Editing a minibinder against molybdopterin synthase

The starting design was a 63-residue minibinder that laid two helices across the molybdopterin synthase catalytic subunit from Balneolales. All interfaces described here were generated by a model, and all effects on binding were predicted from them, not measured.

Target sequence: MQELVQDNIWIVIGEQIPSVEDAAGFAGRSDCGAVNIFTGMTRNHEKGRQVQTLYYDCYEEMALNVLSSLAAETCNRHNAGMIVVFHRTGEVPVGECSLVVAVSSPHRKQALDATAELIDRLKEEVPVWKKETFADEVKWKEEQ

Starting design: MILTEEELDELYELFREIMEELYEEYKEEFEKNSNSSTEELREKVKEVKQLFKDDNGVFPYDF

Co-folded model of the target and the binder:
């Protein structure tokens, strides 16, 4: 587990992450009228196959350093208040949350725009990736 | 294009090997210069992930 708490940024990368409620609580500020929250969830299917679980892999210290730089840049560009990013590593079963993002700002536009940019750039630039585990073989054998 | 489970495993291992090499470079860089920006690292990560996108521009290992 890797964690950074610095001024207005809170990042956790690890097998266990804080709750959505923890993210919302940290992002809440008296000078911010908006908090936007995004959760990334494991879906039950992908490309016509039934997903059993996802495995998220990374080098946590490298990923934390990259993600913290990205969060700071995004905050400055959009004049956001608080930014929270929690990313799970390891196995994340169907229906469980792998990513929590919370962004606060004075008004809704900054939070919405910052969240969208942060998530897009996270997927492109942060060295975190996933592998899907499908249930096809197990399900097929059980039905016979 | 639909990949078999074995083909996906092979691509995953290749991607992981490339990311491991990048991680070793990252470790050496920060041991020598702890003030390095992450800009070059982020560009390299983006380039690697771009190489693994399919014909539709979808990175197969995204959430």
């Amino acid at each position: 587990m890797q964690e950074l708490v610095q001024d207005n940024i809170w990042i956790v990368i690890g097998e266990q992450i804080p709750s959505v409620e923890d993210a919302a609580g940290f992002a809440g500020r008296s000078d911010c009228g908006a908090v936007n929250i995004f959760t990334g969830m494991t879906r039950n299917h992908e490309k016509g196959r039934q997903v059993q679980t996802l495995y998220y892999d990374c080098y946590e210290e490298m990923a934390l350093n990259v993600l913290s730089s990205l969060a700071a840049e995004t905050c400055n560009r959009h004049n956001a208040g608080m930014i929270v990013v929690f990313h799970r590593t390891g196995e994340v079963p169907v229906g469980e949350c792998s990513l929590v993002v919370a962004v606060s700002s004075p008004h809704r536009k900054q939070a919405l725009d910052a969240t969208a940019e942060l998530i897009d750039r996270l997927k492109e630039e942060v060295p975190v990736w996933k592998k899907e585990t499908f249930a096809d073989e197990v399900k097929w054998k059980e039905e016979q | 294009m639909i990949l078999t489970e074995e083909e996906l495993d092979e691509l995953y291992e290749l991607f992981r090997e490339i990311m491991e090499e990048l991680y070793e470079e990252y470790k050496e860089e920060f041991e020598k210069n702890s003030n390095s920006s992450t800009e070059e690292l982020r560009e390299k990560v983006k380039e690697v992930k771009q190489l693994f996108k399919d014909d539709n521009g979808v990175f197969p290992y995204d959430f």

The binder's first helix covered target Tyr59, Met62 and Trp129. Its second ran past target Val66 toward the acidic pair Glu124 and Glu125, and its tail reached target Leu99 and Lys123. In each step, a script edited the binder that was best so far, called the baseline.

Step 1 made Y12F, E20G and K46R, which together were predicted to be beneficial and became the baseline. Binder Phe12 lost the tyrosine's hydrogen bond to target Trp129 but spread its packing to Tyr55, Asp57 and Lys130. Binder Arg46 added a salt bridge to target Glu125 beside the one to Glu124, while Gly20 nearly let go of target Tyr59. Either gain may have outweighed that loss.

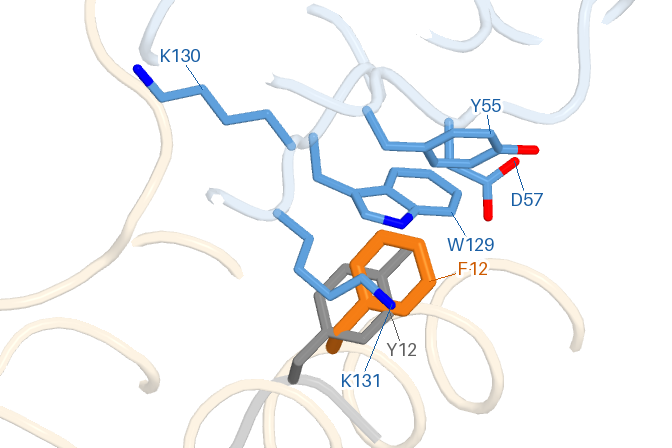
Y12F beside target Tyr55, Asp57 and Trp129, with the old side chain gray, the new one orange and target residues blue. The close-ups each come from a single predicted structure, whose polar contacts are dashed; only those that persist from model to model count as bonds in the text.

With E5N, F15Q and M19Y, step 2 was expected to be a stronger binder, and the edits were carried forward. Binder Asn5 formed a hydrogen bond to the backbone of target Phe134, and Gln15 stayed against target Trp129. Binder Tyr19 added target Pro127 to the methionine's contacts with Tyr59, Met62 and Trp129, a largely nonpolar patch that plausibly suits a ring.

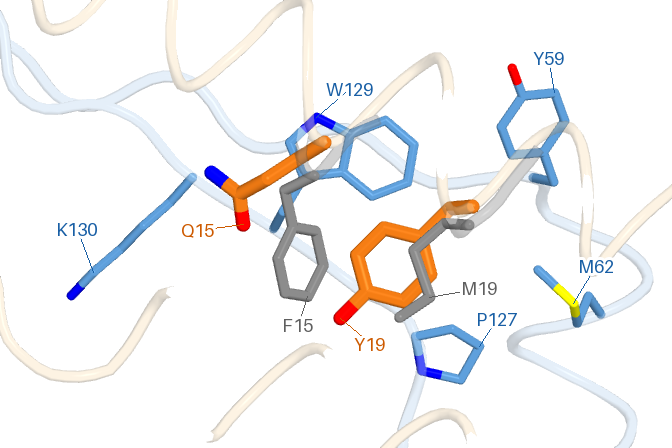
M19Y and F15Q near target Tyr59, Met62, Pro127 and Trp129.

In step 3, L3F, F30K and V45T were predicted to be neutral, so the baseline stood. Binder residue 3 held target Arg49 through its backbone with either side chain. Binder Lys30 traded the ring's packing for a salt bridge to target Glu61, and Thr45, similar in shape to valine, remained on target Glu125 and Pro127 while adding Val126.

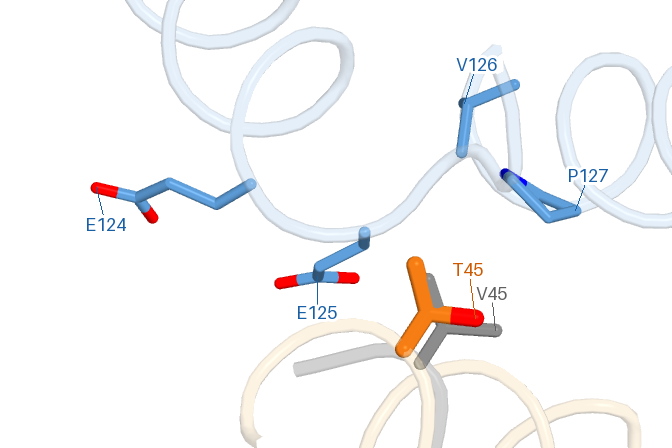
V45T with target Glu125, Val126 and Pro127.

Step 4 combined F30M, R42K and K49F and was inferior by the score. Binder Met30 left target Glu61, Met62 and Asn65, and Lys42 kept a salt bridge to target Glu73 but lost the one to Glu125. Binder Phe49 could not donate the lysine's hydrogen bonds to the target backbone at Lys123, Val126 and Val128. Any of these losses could have mattered.

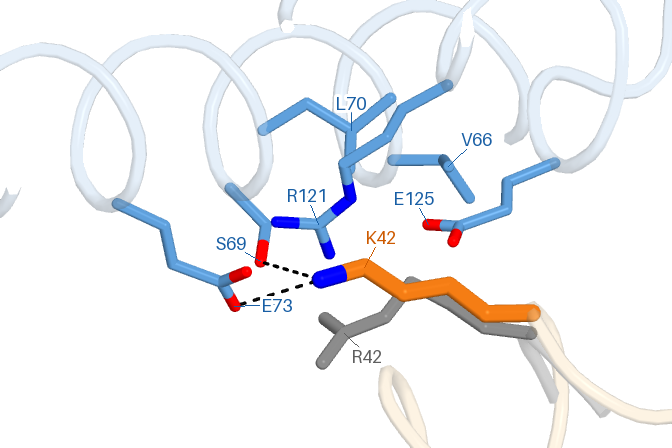
R42K among target Val66, Glu73 and Glu125.

F30S, S37T and K49L left step 5 far less likely to bind, by the model. Binder Ser30 and Thr37 had no lasting contact with the target helix around Asn65, and Leu49 exchanged backbone hydrogen bonds for packing against target Glu125 and Pro127. Loosening two holds on the same helix may have been costly.

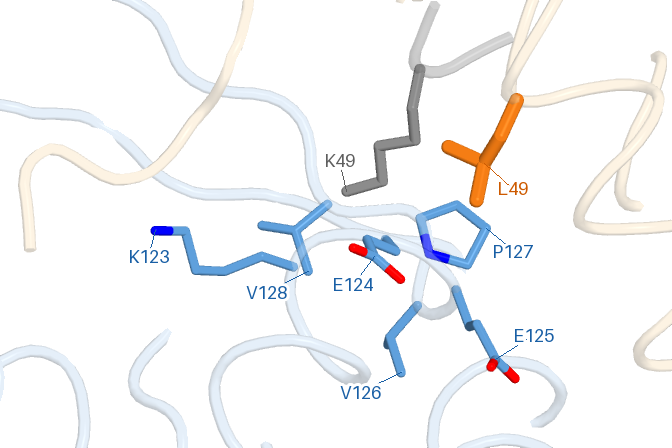
K49L along target Lys123 to Val128.

Step 6 tried F12M, S34R and R46W, a set predicted to be strongly deleterious. Binder Met12 retained most of the ring's packing, and Arg34 gained a hydrogen bond to target Asn65. Binder Trp46, however, gave up the salt bridge to target Glu125, putting uncharged bulk on an acidic patch, which was a plausible cause.

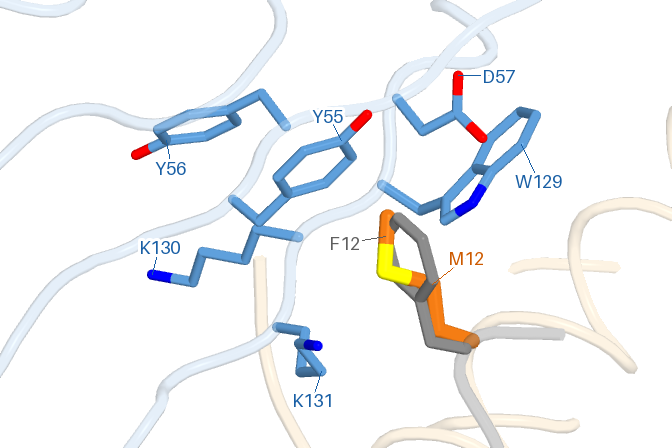
F12M next to target Tyr55, Asp57, Trp129 and Lys131.

After L8I, F12N and K49Y, step 7 was expected to be a weaker binder. Binder Ile8 reached target Lys131 as well as Phe134, and Asn12 hydrogen-bonded to target Trp129 but covered less surface than phenylalanine. Binder Tyr49 rested on target Lys123 and Glu124 without the lysine's backbone bonds, and a ring may fit poorly there.

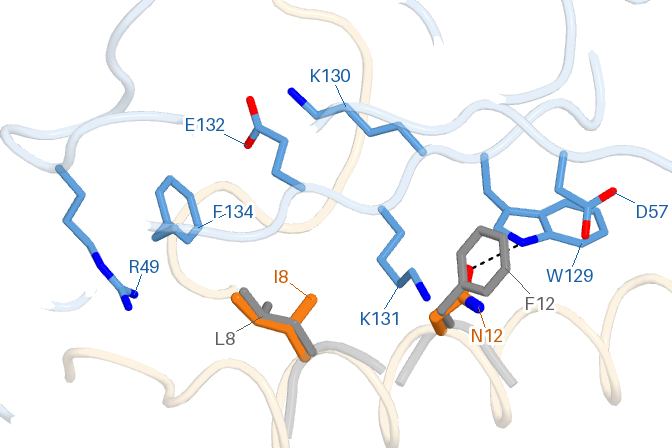
F12N and L8I with target Trp129, Lys131 and Phe134.

Step 8, with F12Q, N33I and R42K, was far inferior by the score. The model could not place this binder on the target with confidence, so contacts could not explain the result.

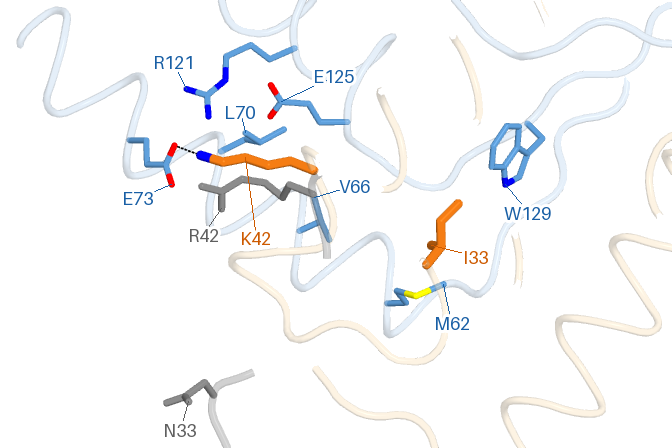
R42K and N33I with target Met62, Val66, Glu73 and Glu125.

For F12M, N35S and L41I in step 9, the prediction was essentially unchanged, and the edits were not kept. Binder Met12 lay against the same target residues as phenylalanine, and residue 35 had little contact to lose. Binder Ile41 kept target Val66 but left Met62. Methionine at 12 was therefore unlikely to explain step 6 alone.

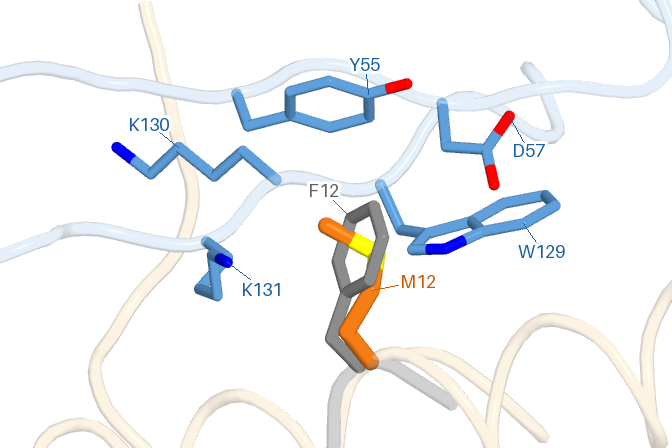
F12M against target Tyr55, Asp57 and Trp129 to Lys131.

Step 10 introduced S37M, V45R and K49W and was expected to be a much weaker binder. Binder Arg45 took over the target backbone bonds formerly made by Lys49, while Trp49 touched only target Glu124 and Met37 lost the serine's hydrogen bond to target Ser69. Supplying those backbone bonds from another position was apparently not enough.

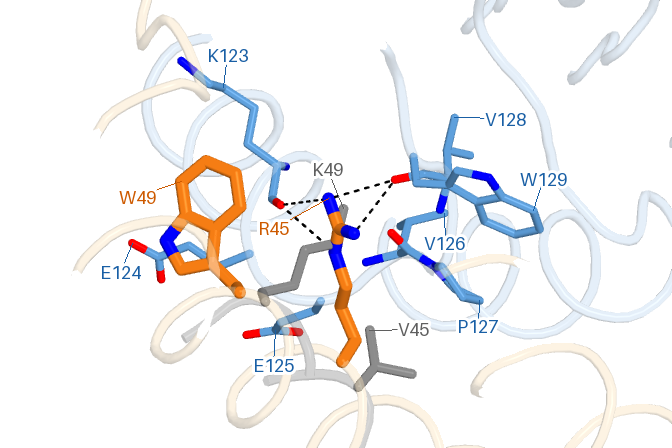
V45R and K49W beside target Lys123 to Trp129.

N5I, S37A and N56D in step 11 were predicted to be neutral and were set aside. Binder Ile5 shifted from target Thr133 and Phe134 to Glu137, Ala37 lost hold of the target, and Asp56 only grazed target Lys47, as before. The hydrogen bonds from binder Asn5 and Ser37 thus seemed dispensable.

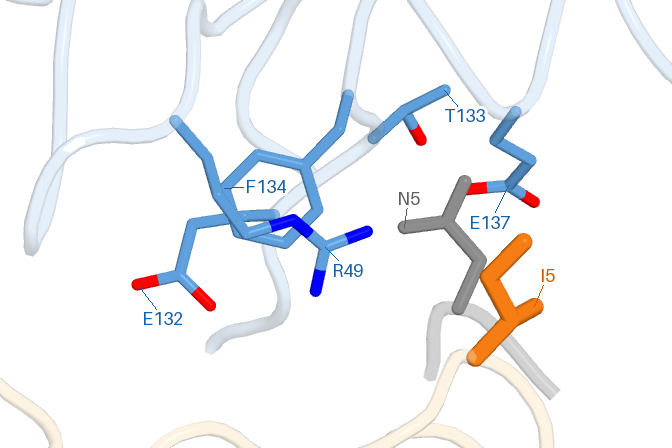
N5I near target Thr133, Phe134 and Glu137.

By the model, L8F, D9L and Q15V made step 12 much less likely to bind. Binder Phe8 and Val15 kept their respective target partners, Phe134 and Trp129. The clearest change was that binder Leu9 could not replace the aspartate's salt bridge to target Lys131, although this edit was never tested alone.

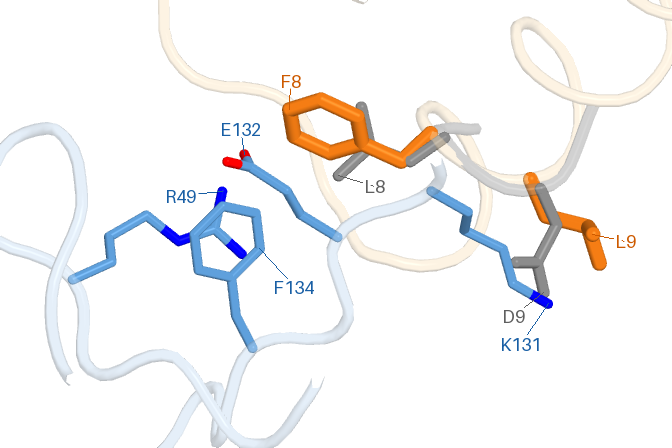
L8F and D9L with target Lys131 and Phe134.

Step 13 carried F30D, S37R and L41F and was predicted to be deleterious. Binder Asp30 lost the ring's packing and may have been repelled by target Glu61. Binder Arg37 only brushed target Asn65, while Phe41 met the same target residues as leucine, Met62 and Val66.

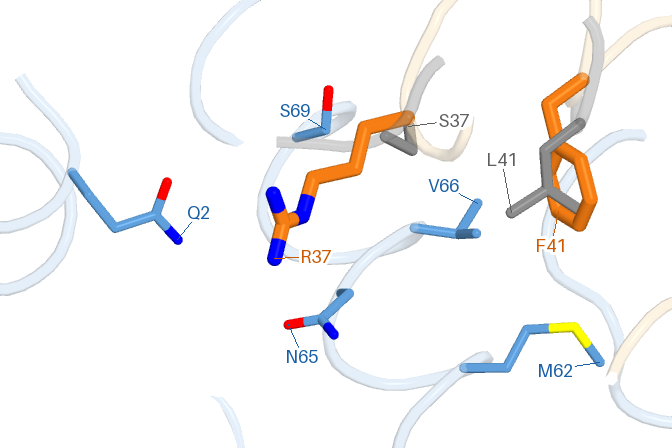
S37R and L41F facing target Met62, Asn65 and Val66.

In step 14, F12E, L22I and R42L gave a design inferior by the score. Binder Glu12 brought a negative charge close to target Asp57, and Leu42 gave up the salt bridges to target Glu73 and Glu125. Binder Ile22 stayed on target Met62, so poorer charge matching was the likelier cause.

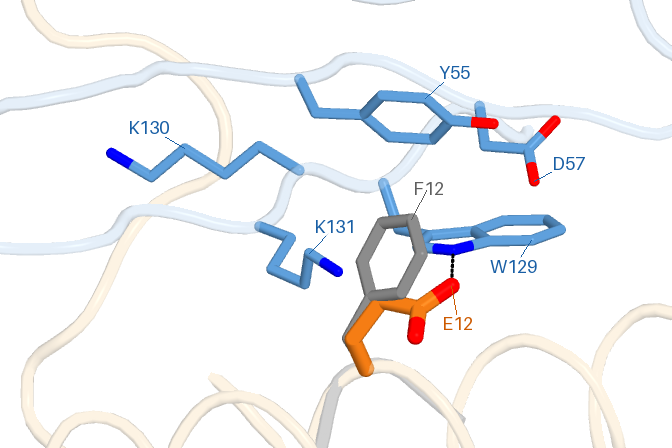
F12E beside target Asp57, Trp129 and Lys131.

N35K, S37A and R42F, in step 15, were predicted to be strongly deleterious. Binder Phe42 lay against target Glu73 and Glu125 with no charge to pair with them, and the binder's pose shifted. Binder Lys35 and Ala37 made no stable contact, but both positions had changed in neutral steps, so suspicion fell mainly on R42F.

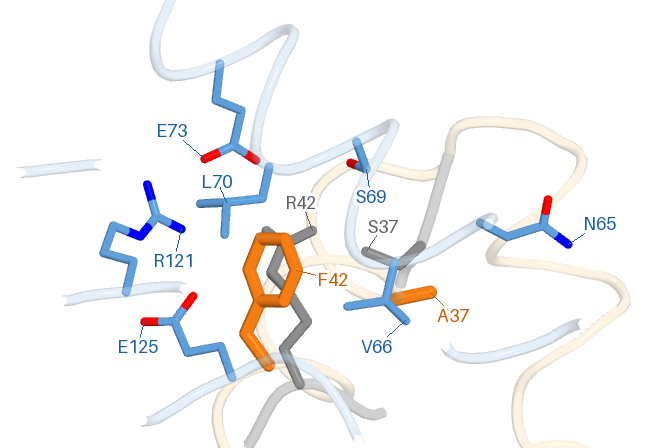
R42F and S37A with target Val66, Ser69, Glu73 and Glu125.

Step 16 applied Y19W, F30W and L41Y, and a much weaker binder was expected. Binder Trp19 lost target Met62, Trp30 kept only that residue, and Tyr41 retained target Met62 and Val66. Enlarging three side chains around one methionine may have crowded the site.

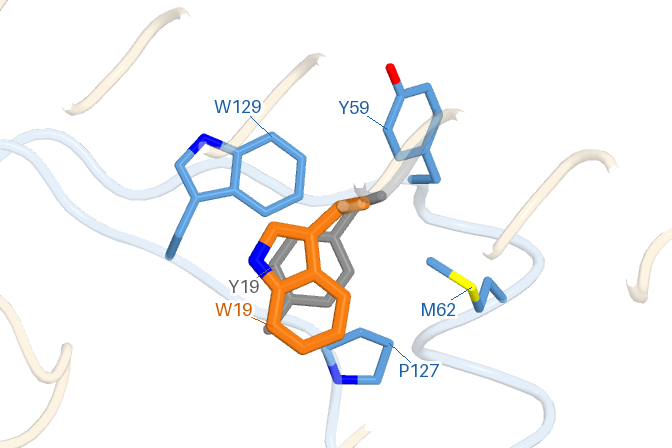
Y19W among target Tyr59, Met62, Pro127 and Trp129.

Step 17 combined F12N, N35Q and K49I, was superior by the score, and became the baseline. Binder Asn12 hydrogen-bonded to target Trp129 and touched Lys131, Gln35 made no steady contact, and Ile49 lay on target Glu124 and Glu125 without the lysine's backbone bonds. Binder Thr38 engaged target Asn65 as Ser37 left it. These contacts did not readily explain the gain. Since F12N also appeared in step 7, the accompanying edits presumably made the difference.

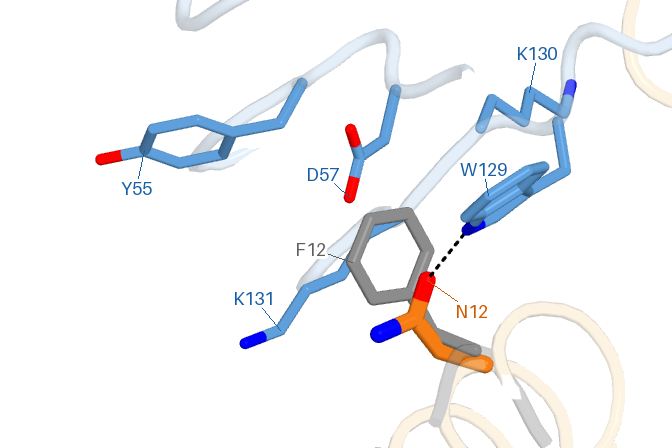
F12N near target Asp57, Trp129 and Lys131.

With Y19F, F30K and Y61E, step 18 was far less likely to bind, by the model. Binder Tyr61 had nestled among target Tyr56, His87, Leu122, Lys123 and Val128, hydrogen-bonding to His87, whereas the glutamate hardly reached the target. Binder Phe19 lost target Met62, and Lys30 again paired with target Glu61. F30K had been tolerated in step 3, and emptying the tyrosine's pocket seemed the likeliest cause.

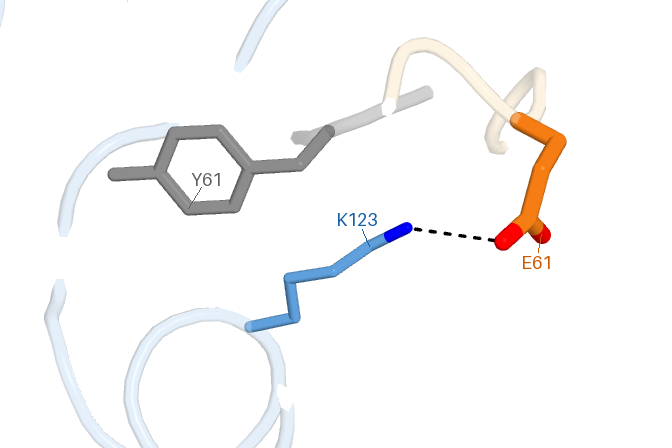
Y61E near target Lys123, with the old binder laid onto the new pose.

The best design came from step 17 and was far superior to the start by the score, with a confidently modelled interface. It carried E5N, Y12N, F15Q, M19Y, E20G, N35Q, K46R and K49I.

Final design: MILTNEELDELNELQREIYGELYEEYKEEFEKNSQSSTEELREKVREVIQLFKDDNGVFPYDF

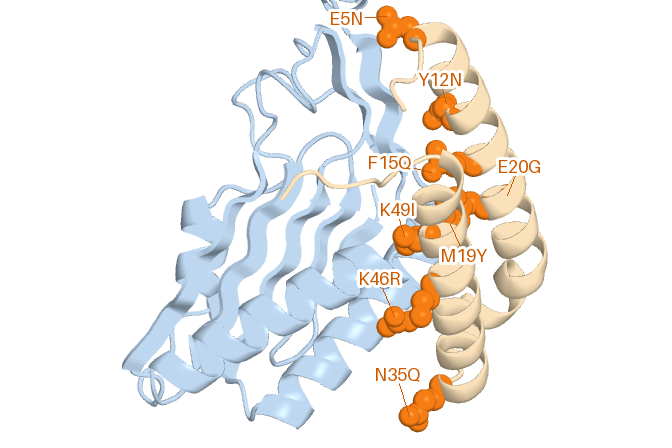
The final complex, with the target pale blue, the binder pale orange and side chains that differ from the start as orange spheres.

Because edits always came in groups, the preferences of single positions are inferences. The predictions favored a nonpolar center, with binder Tyr19 on target Tyr59, Met62, Pro127 and Trp129, binder Phe30 and Leu41 around target Met62, and binder Tyr61 in the pocket by target His87. Around it they favored complementary charges: binder Arg42 and Arg46 against target Glu73, Glu124 and Glu125, and binder Asp9 near target Lys131. Binder position 12 accepted phenylalanine, methionine or asparagine in suitable company, and position 49 did best with lysine or isoleucine.

The predictions went against every design that replaced binder Arg42, even with lysine, and every one with an aromatic residue or leucine at 49. They also disfavored sets that placed acids at binder positions 12, 30 or 61, removed the charge at 9 or 46, or crowded larger rings around target Met62.